How does a small protein take hold of a surface where tryptophan and tyrosine rings lie among strands and loops? The rings offer greasy faces, but they and the backbone around them also carry polar groups that are costly to bury without a partner. That is the problem posed by our target, a peptidase inhibitor family I36 protein from Streptomyces. The structures and outcomes that follow are predictions, presumably sensible ones, and none has been measured.

Here is the target: MSMSTVLRKAGALAVAITAAITLGTSQAQATTAAGTVHGCPSGAFCIYPENAEWNNDVPSHIYWEGMYNLVDQYGHHYLLNNQTDGWVVDICRKYNGVDCPWYMVQGASWSLDLTEINSVVLRPRW

And here is our starting point, an 89-residue minibinder: NLKFDIENFNNGQFVEQVMENLFHQFLDALGASPSEKKELYEEFEAEYGDEFAEEYEKLKEEKKAAGEDTISDDDYHRFFQDFLEEVLQ

Predicted starting complex, target first:
């Protein structure tokens, strides 16, 4: 199903956008993390301690591919998806990788309240 | 209802992640396959990415003006629906 087909089924009209507003420089983290970032090894997803920012580049948890139930992760934490090959991290409200409305793309760093988050899933993007 | 801080890291990078997540959820509702989602998102981002970022900044300013410091999952979905209706009419 092409973009044009999807857009037509949704009642789409073509919109001409003539002004180029240069916000695109911030998409740059498509360059894969080639090494350790904030103490998070290449290929890993990392969580940092509550209210500690990057914690002097020391993650509290380092995860590799799979599903992980989170334990005692309350309040705001820094998160870093330093995986390779375009892998993402599902942010799941329930245990066992259930109810995952949002995911972190490769290279993403977030500050997120983890109180309602009970699992994560490290998986291919698509 | 998941809530995201308005002043997250590297706001330009975060807006692209918001766009991908919302478009992915929209395509899931339409039953798109994984390969269709990839292709359609790449086309959507190329065509509308700059306008999306512009409208997202307006959403952030609106929330700040209302004294709020987060944007909720529900806020994002209403924003995205409005965005699509405007650009796809």
């Amino acid at each position: 199903m092409s973009m044009s087909t999807v857009l037509r089924k949704a009642g789409a009209l073509a919109v001409a956008i003539t002004a180029a507003i240069t916000l695109g420089t911030s998409q740059a983290q498509a360059t894969t993390a080639a090494g350790t970032v904030h103490g998070c090894p290449s290929g890993a997803f990392c969580i940092y301690p509550e209210n500690a920012e990057w914690n002097n580049d020391v993650p509290s948890h380092i995860y590799w591919e799979g599903m992980y139930n989170l334990v005692d992760q309350y309040g705001h934490h820094y998160l870093l998806n330093n995986q390779t090959d375009g892998w993402v991290v599902d942010i799941c409200r329930k245990y066992n990788g259930v109810d995952c409305p949002w995911y972190m793309v490769q290279g993403a760093s977030w500050s997120l309240d983890l109180t309602e988050i009970n699992s994560v899933v490290l998986r291919p993007r698509w | 209802n998941l809530k995201f801080d308005i002043e997250n890291f590297n706001n330009g990078q975060f807006v692209e992640q918001v766009m991908e997540n919302l478009f992915h959820q929209f395509l899931d509702a339409l039953g798109a396959s994984p390969s269709e989602k990839k292709e359609l998102y790449e086309e959507f981002e190329a065509e509308y990415g700059d306008e999306f970022a512009e409208e997202y900044e307006k959403l952030k300013e609106e929330k700040k003006a209302a004294g709020e410091d987060t944007i909720s999952d529900d806020d994002y979905h209403r924003f995205f629906q409005d965005f699509l209706e405007e650009v796809l009419q």

Replacements are always in the binder, and each trial is built on and compared with the best design so far.

Trial 1 is N21L/Q89Y. N21, in the binder's second helix, lies against target W102 and Y103 and hydrogen-bonds to the Y103 backbone; Q89, at the chain's end, has no lasting contact. The modelled interaction gets much weaker, and no reliable complex emerges. Leucine cannot make that hydrogen bond, a plausible cause, although both residues changed together.

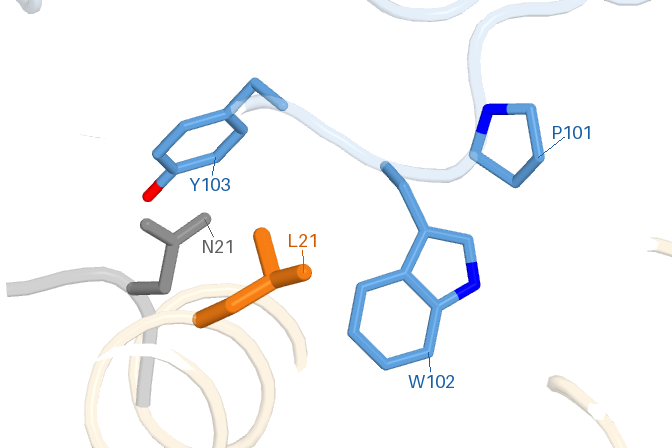
N21L beside target P101, W102 and Y103, with the old side chain gray, the new one orange and target residues blue. Each close-up shows one of several predicted models, with close polar atoms joined by dashes; the text follows the consensus of the predictions, so the two can differ.

Trial 2, Q17M, alters a second-helix glutamine that touches target V105 and A108 and hydrogen-bonds to W110. The calculation disfavors it. The binder shifts, and methionine rests against target M104, V105 and W110 without the hydrogen bond. Extra grease apparently does not make up for a polar partner here.

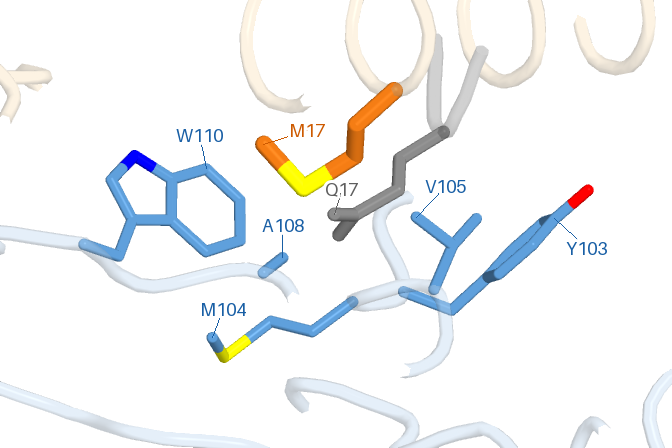
Q17M among target Y103, M104, V105, A108 and W110.

Trial 3 is E20K/K38I. Binder E20 hydrogen-bonds to target Y103 and forms a salt bridge with R125, while K38, in the third helix, leans on target W126. The pair is strongly disfavored, leaving the binder's placement uncertain. Putting a positive charge opposite an arginine is the obvious suspect, but K38I may contribute.

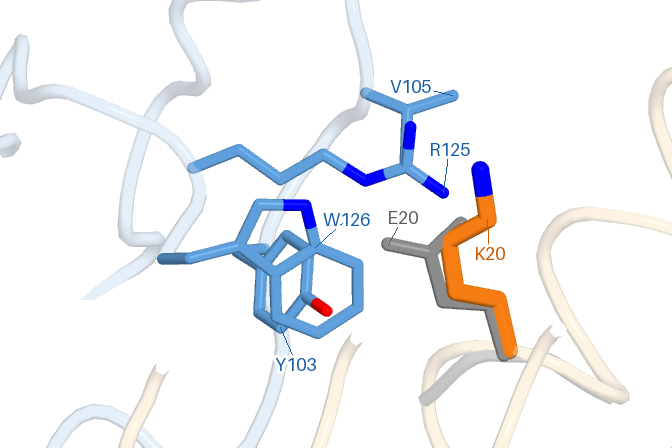
E20K, overlaid on the earlier pose, near target Y103, V105, R125 and W126.

In trial 4 we have E16R/E54D. Binder E16 only grazes target G24 and S26, and E54 has no stable contact. The modelled interaction is essentially unchanged. The pose moves, but neither new side chain engages the target, which probably explains why even a charge reversal is tolerated.

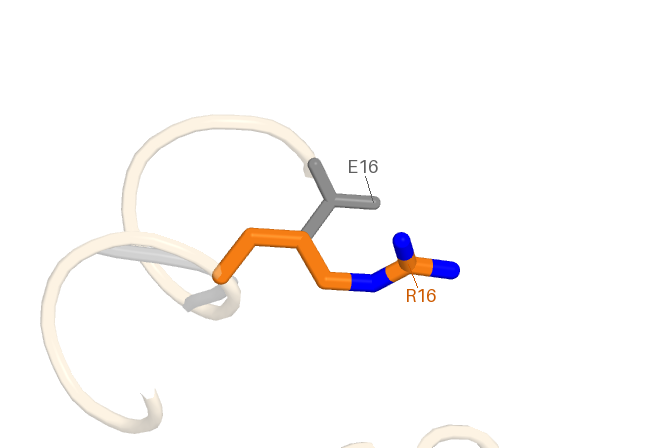
E16R, with the old binder overlaid on the new pose and no target residue close enough to draw.

Trial 5 combines D5S/Y76L. D5, on the binder's short strand, hydrogen-bonds to target H76; binder Y76, in the fourth helix, sits against target W102. The modelled interaction gets stronger, and we carry both forward. Leucine still touches W102, while serine keeps the H76 bond and adds one to target S111. In the shifted pose, the backbones of binder S5 and K3 pair with target S111 and D113. Smaller side chains may let the strands draw together, though we cannot divide the credit.

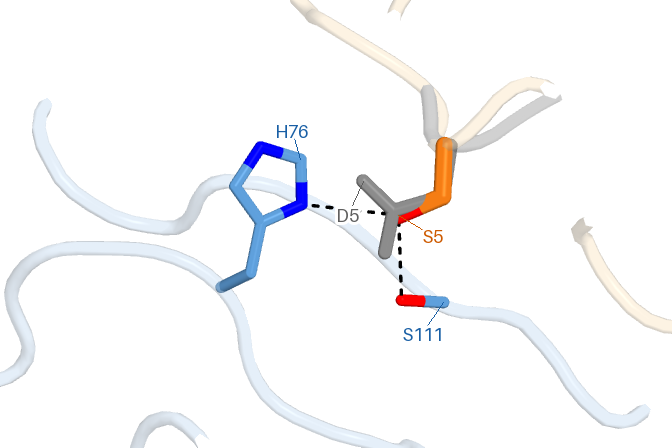
D5S by target H76 and S111, with the old binder overlaid on the new pose.

Trial 6 tries L30Q, at a second-helix position without a persistent target contact. The calculation is indifferent. The pose adjusts and glutamine reaches target M3, a contact that seems to be worth little.

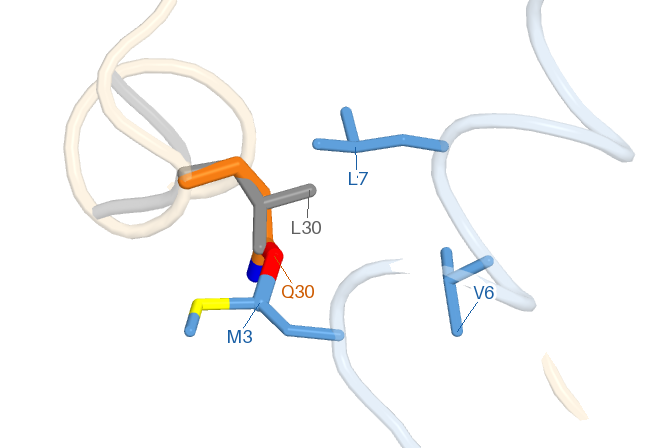
L30Q near target M3, V6 and L7.

Trial 7 is Q17M/E85V. Binder Q17 still touches target V105 and A108 and bonds to W110; E85, in the fourth helix, is unengaged. The modelled interaction becomes much weaker. Methionine again lacks the hydrogen bond, valine finds no partner, and binder F9 slips off target Y78 and W110. This fits trial 2, though the larger drop could involve E85V or the changed background.

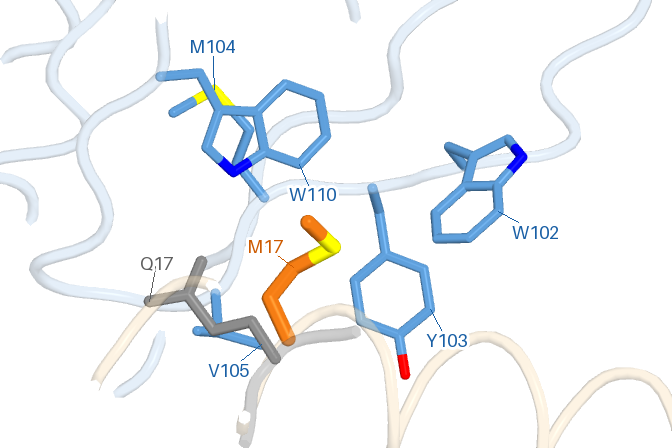
Q17M near target W102, Y103, M104, V105 and W110, with the old binder overlaid on the new pose.

For trial 8, take Q25E/E85Y. Binder Q25, in the second helix, lies on target P101 and W102 and hydrogen-bonds to the P101 backbone; E85 has no regular partner. This is heavily disfavored by the calculation. Neither new residue holds a contact. Proline's backbone can only accept a hydrogen bond, and charged glutamate cannot donate one, which may explain the loss. Still, both poor results in this pair of trials also involve binder position 85.

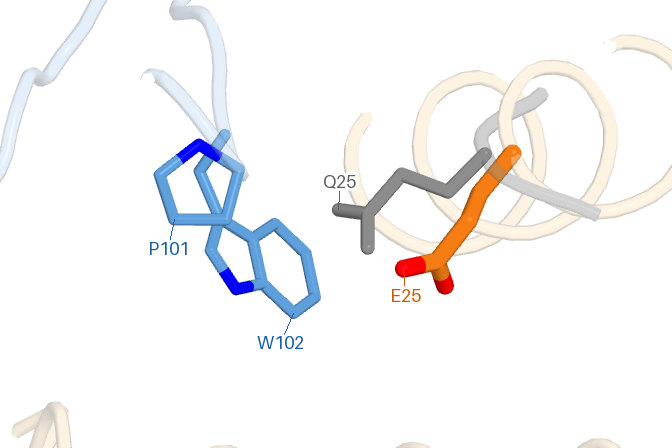
Q25E beside target P101 and W102.

Trial 9 brings S5Q/N21F. Binder S5 bonds to target H76 and S111, and N21 is tucked against W102 and Y103, bonded to the latter's backbone. The modelled interaction weakens sharply, with no dependable docking. Phenylalanine offers bulk without a hydrogen bond, and glutamine may crowd the paired strands; either could be responsible.

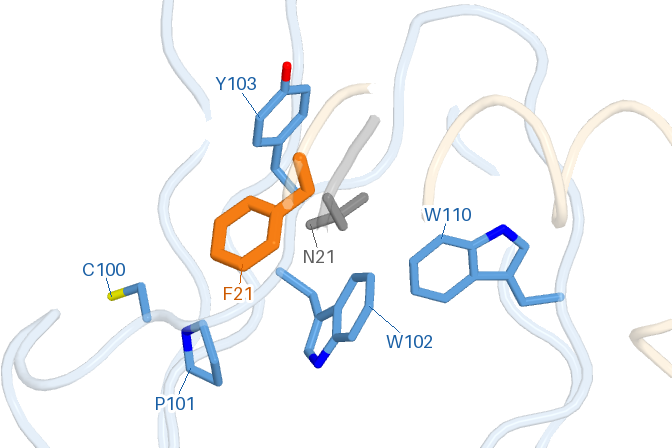
N21F among target C100, P101, W102, Y103 and W110.

Trial 10 is N8H/L76V. N8, in the binder's first helix, touches target S111 and bonds to its backbone, while L76 meets target W102. The calculation strongly disfavors the pair and settles on no trustworthy pose. Histidine may miss the amide's geometry, or valine, shorter and less comfortable in a helix, may fail to reach the ring.

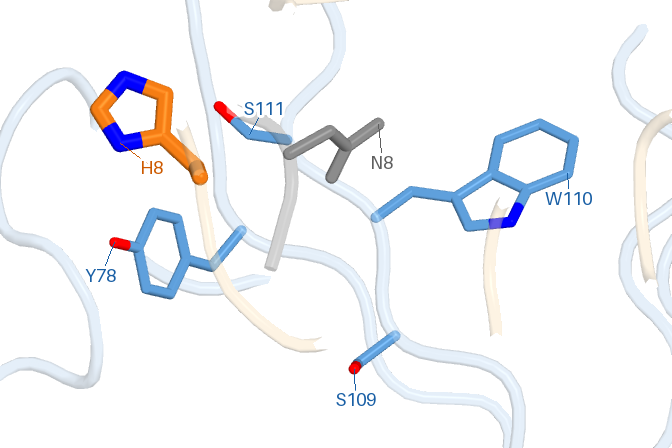
N8H near target Y78, S109, W110 and S111.

Trial 11 joins N1E/F14Y. Binder N1 bonds through its backbone to target E116, and F14, in the second helix, rests on target W110. The modelled interaction gets weaker. Both contacts survive, while binder L2 trades target L112 for R93. Perhaps the neighboring glutamates repel, or the new hydroxyl is awkward to bury; the contacts do not decide it.

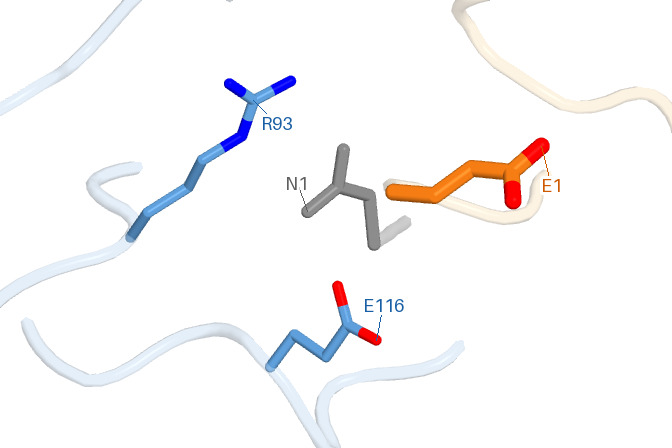
N1E near target R93 and E116.

Trial 12, Q17E, returns to the glutamine that touches target V105 and A108 and bonds to W110. The calculation favors it, so it joins the best design so far. Glutamate preserves those contacts, and binder H24 now rests on target Y103. A carboxylate may accept the tryptophan's ring NH better than an amide does, while methionine does so poorly at best.

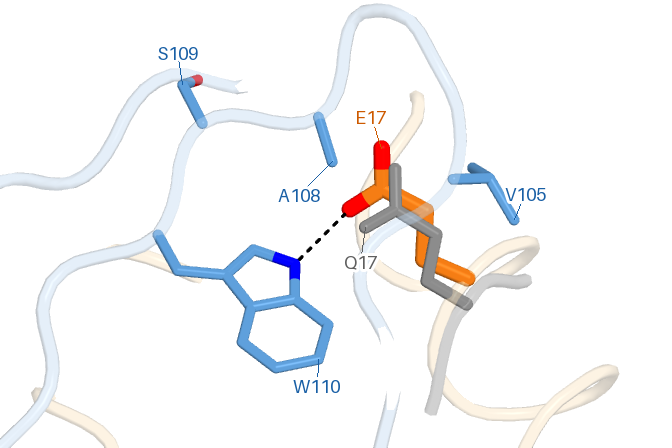
Q17E with target V105, A108, S109 and W110.

Trial 13 is E86K, at a fourth-helix position that holds no target contact. The modelled interaction stays about level. Lysine is equally unengaged, so its charge presumably matters little, although binder H24 leaves target Y103.

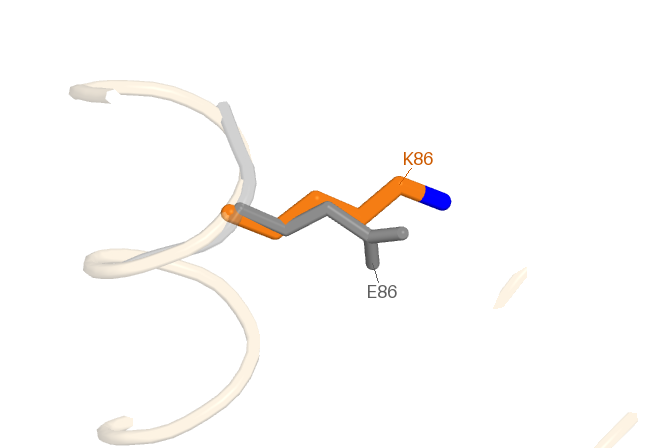
E86K, with no target residue near enough to draw.

In trial 14, L88V shortens another unengaged fourth-helix residue. The calculation shows no real preference. The pose shifts, binder V88 and Y48 meet target L7, and binder H24 loses Y103. These changes may cancel or simply count for little.

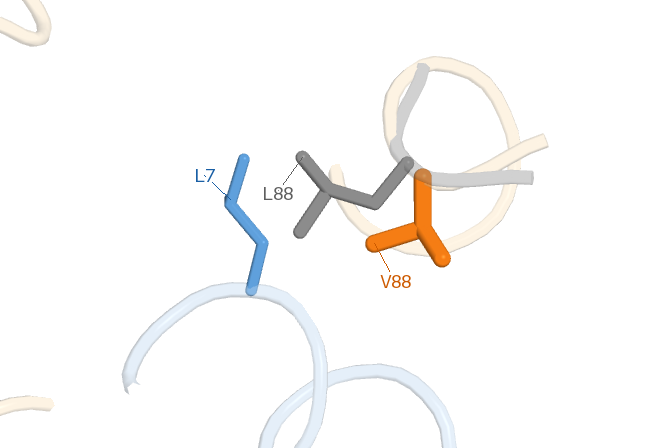
L88V near target L7, with the old binder overlaid on the new pose.

Trial 15 is K3D/N21K. Binder K3 pairs its backbone with target D113, and N21 keeps its place on W102 and Y103, with its backbone-directed hydrogen bond. The modelled interaction gets far weaker, and no credible pose remains. Lysine can donate hydrogen bonds but may be too long and charged for this spot; the new aspartate could also repel D113.

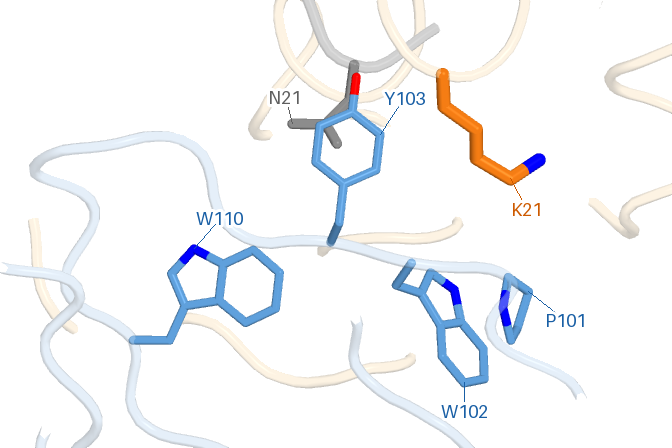
N21K near target P101, W102, Y103 and W110.

Trial 16 makes Q13E/L88T, in the binder's second and fourth helices, where neither residue currently holds on to the target. The modelled interaction gets stronger, and both replacements are kept. Neither new side chain makes a lasting contact. With the pose shifted, binder N11 bonds to the target S109 backbone, while binder S5 loses its side-chain hydrogen bonds. The contacts give no clear explanation.

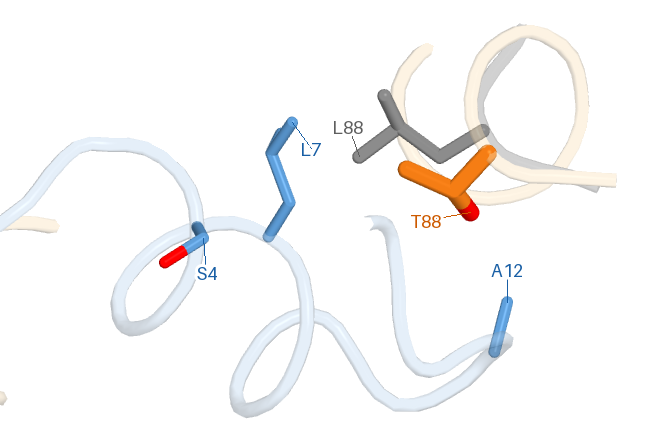
L88T near target S4, L7 and A12.

Trial 17 is N21I/E36T. Binder N21 lies on target W102 and Y103 and bonds to the Y103 backbone; E36, in the third helix, bonds to the backbone of target M1. The calculation strongly disfavors this, and cannot place the binder reliably. Isoleucine lacks the amide, again suggesting that its size and bonding matter, though E36T is a confounder.

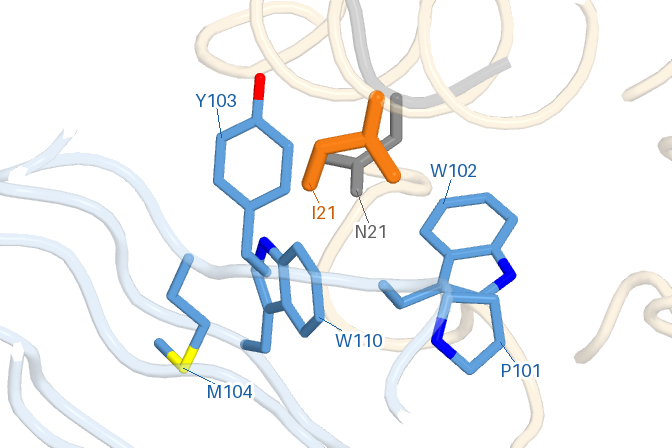
N21I, overlaid on the earlier pose, among target P101, W102, Y103, M104 and W110.

The overall best comes from trial 16 and carries D5S/Q13E/Q17E/Y76L/L88T. Its modelled interaction is much stronger than the starting design's, and its interface is confidently predicted.

Its sequence is: NLKFSIENFNNGEFVEEVMENLFHQFLDALGASPSEKKELYEEFEAEYGDEFAEEYEKLKEEKKAAGEDTISDDDLHRFFQDFLEEVTQ

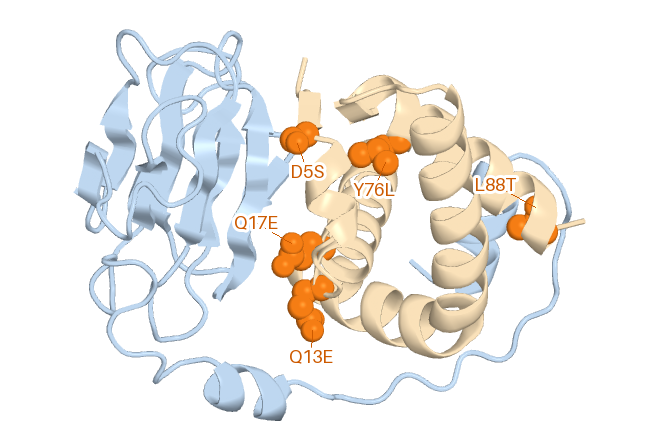
The final complex, with the target pale blue, the binder pale orange and side chains that differ from the start as orange spheres.

So what does this target want? The predictions favor hydrophobic cover for its tryptophans: binder L2, F4, L22 and L76 on W102, with F4 and F14 on W110. They favor a binder strand pairing with target S111 and D113, with a small serine at binder position 5 and N8 nearby reaching the S111 backbone.

Along the binder's second helix, they favor precisely placed polar groups: glutamate at 17 for target W110, glutamate at 20 for Y103 and R125, and the amides N21 and Q25 for the Y103 and P101 backbones. Position 17 has the cleanest evidence, since it was varied alone. Every replacement of N21 accompanied a collapse of the predicted complex, but always alongside another change.

The predictions argue against methionine at binder position 17 and, less directly, against lysine at 20, glutamate at 25 or giving up the asparagine at 21. On this aromatic surface, they favor covering the rings while keeping the polar groups paired.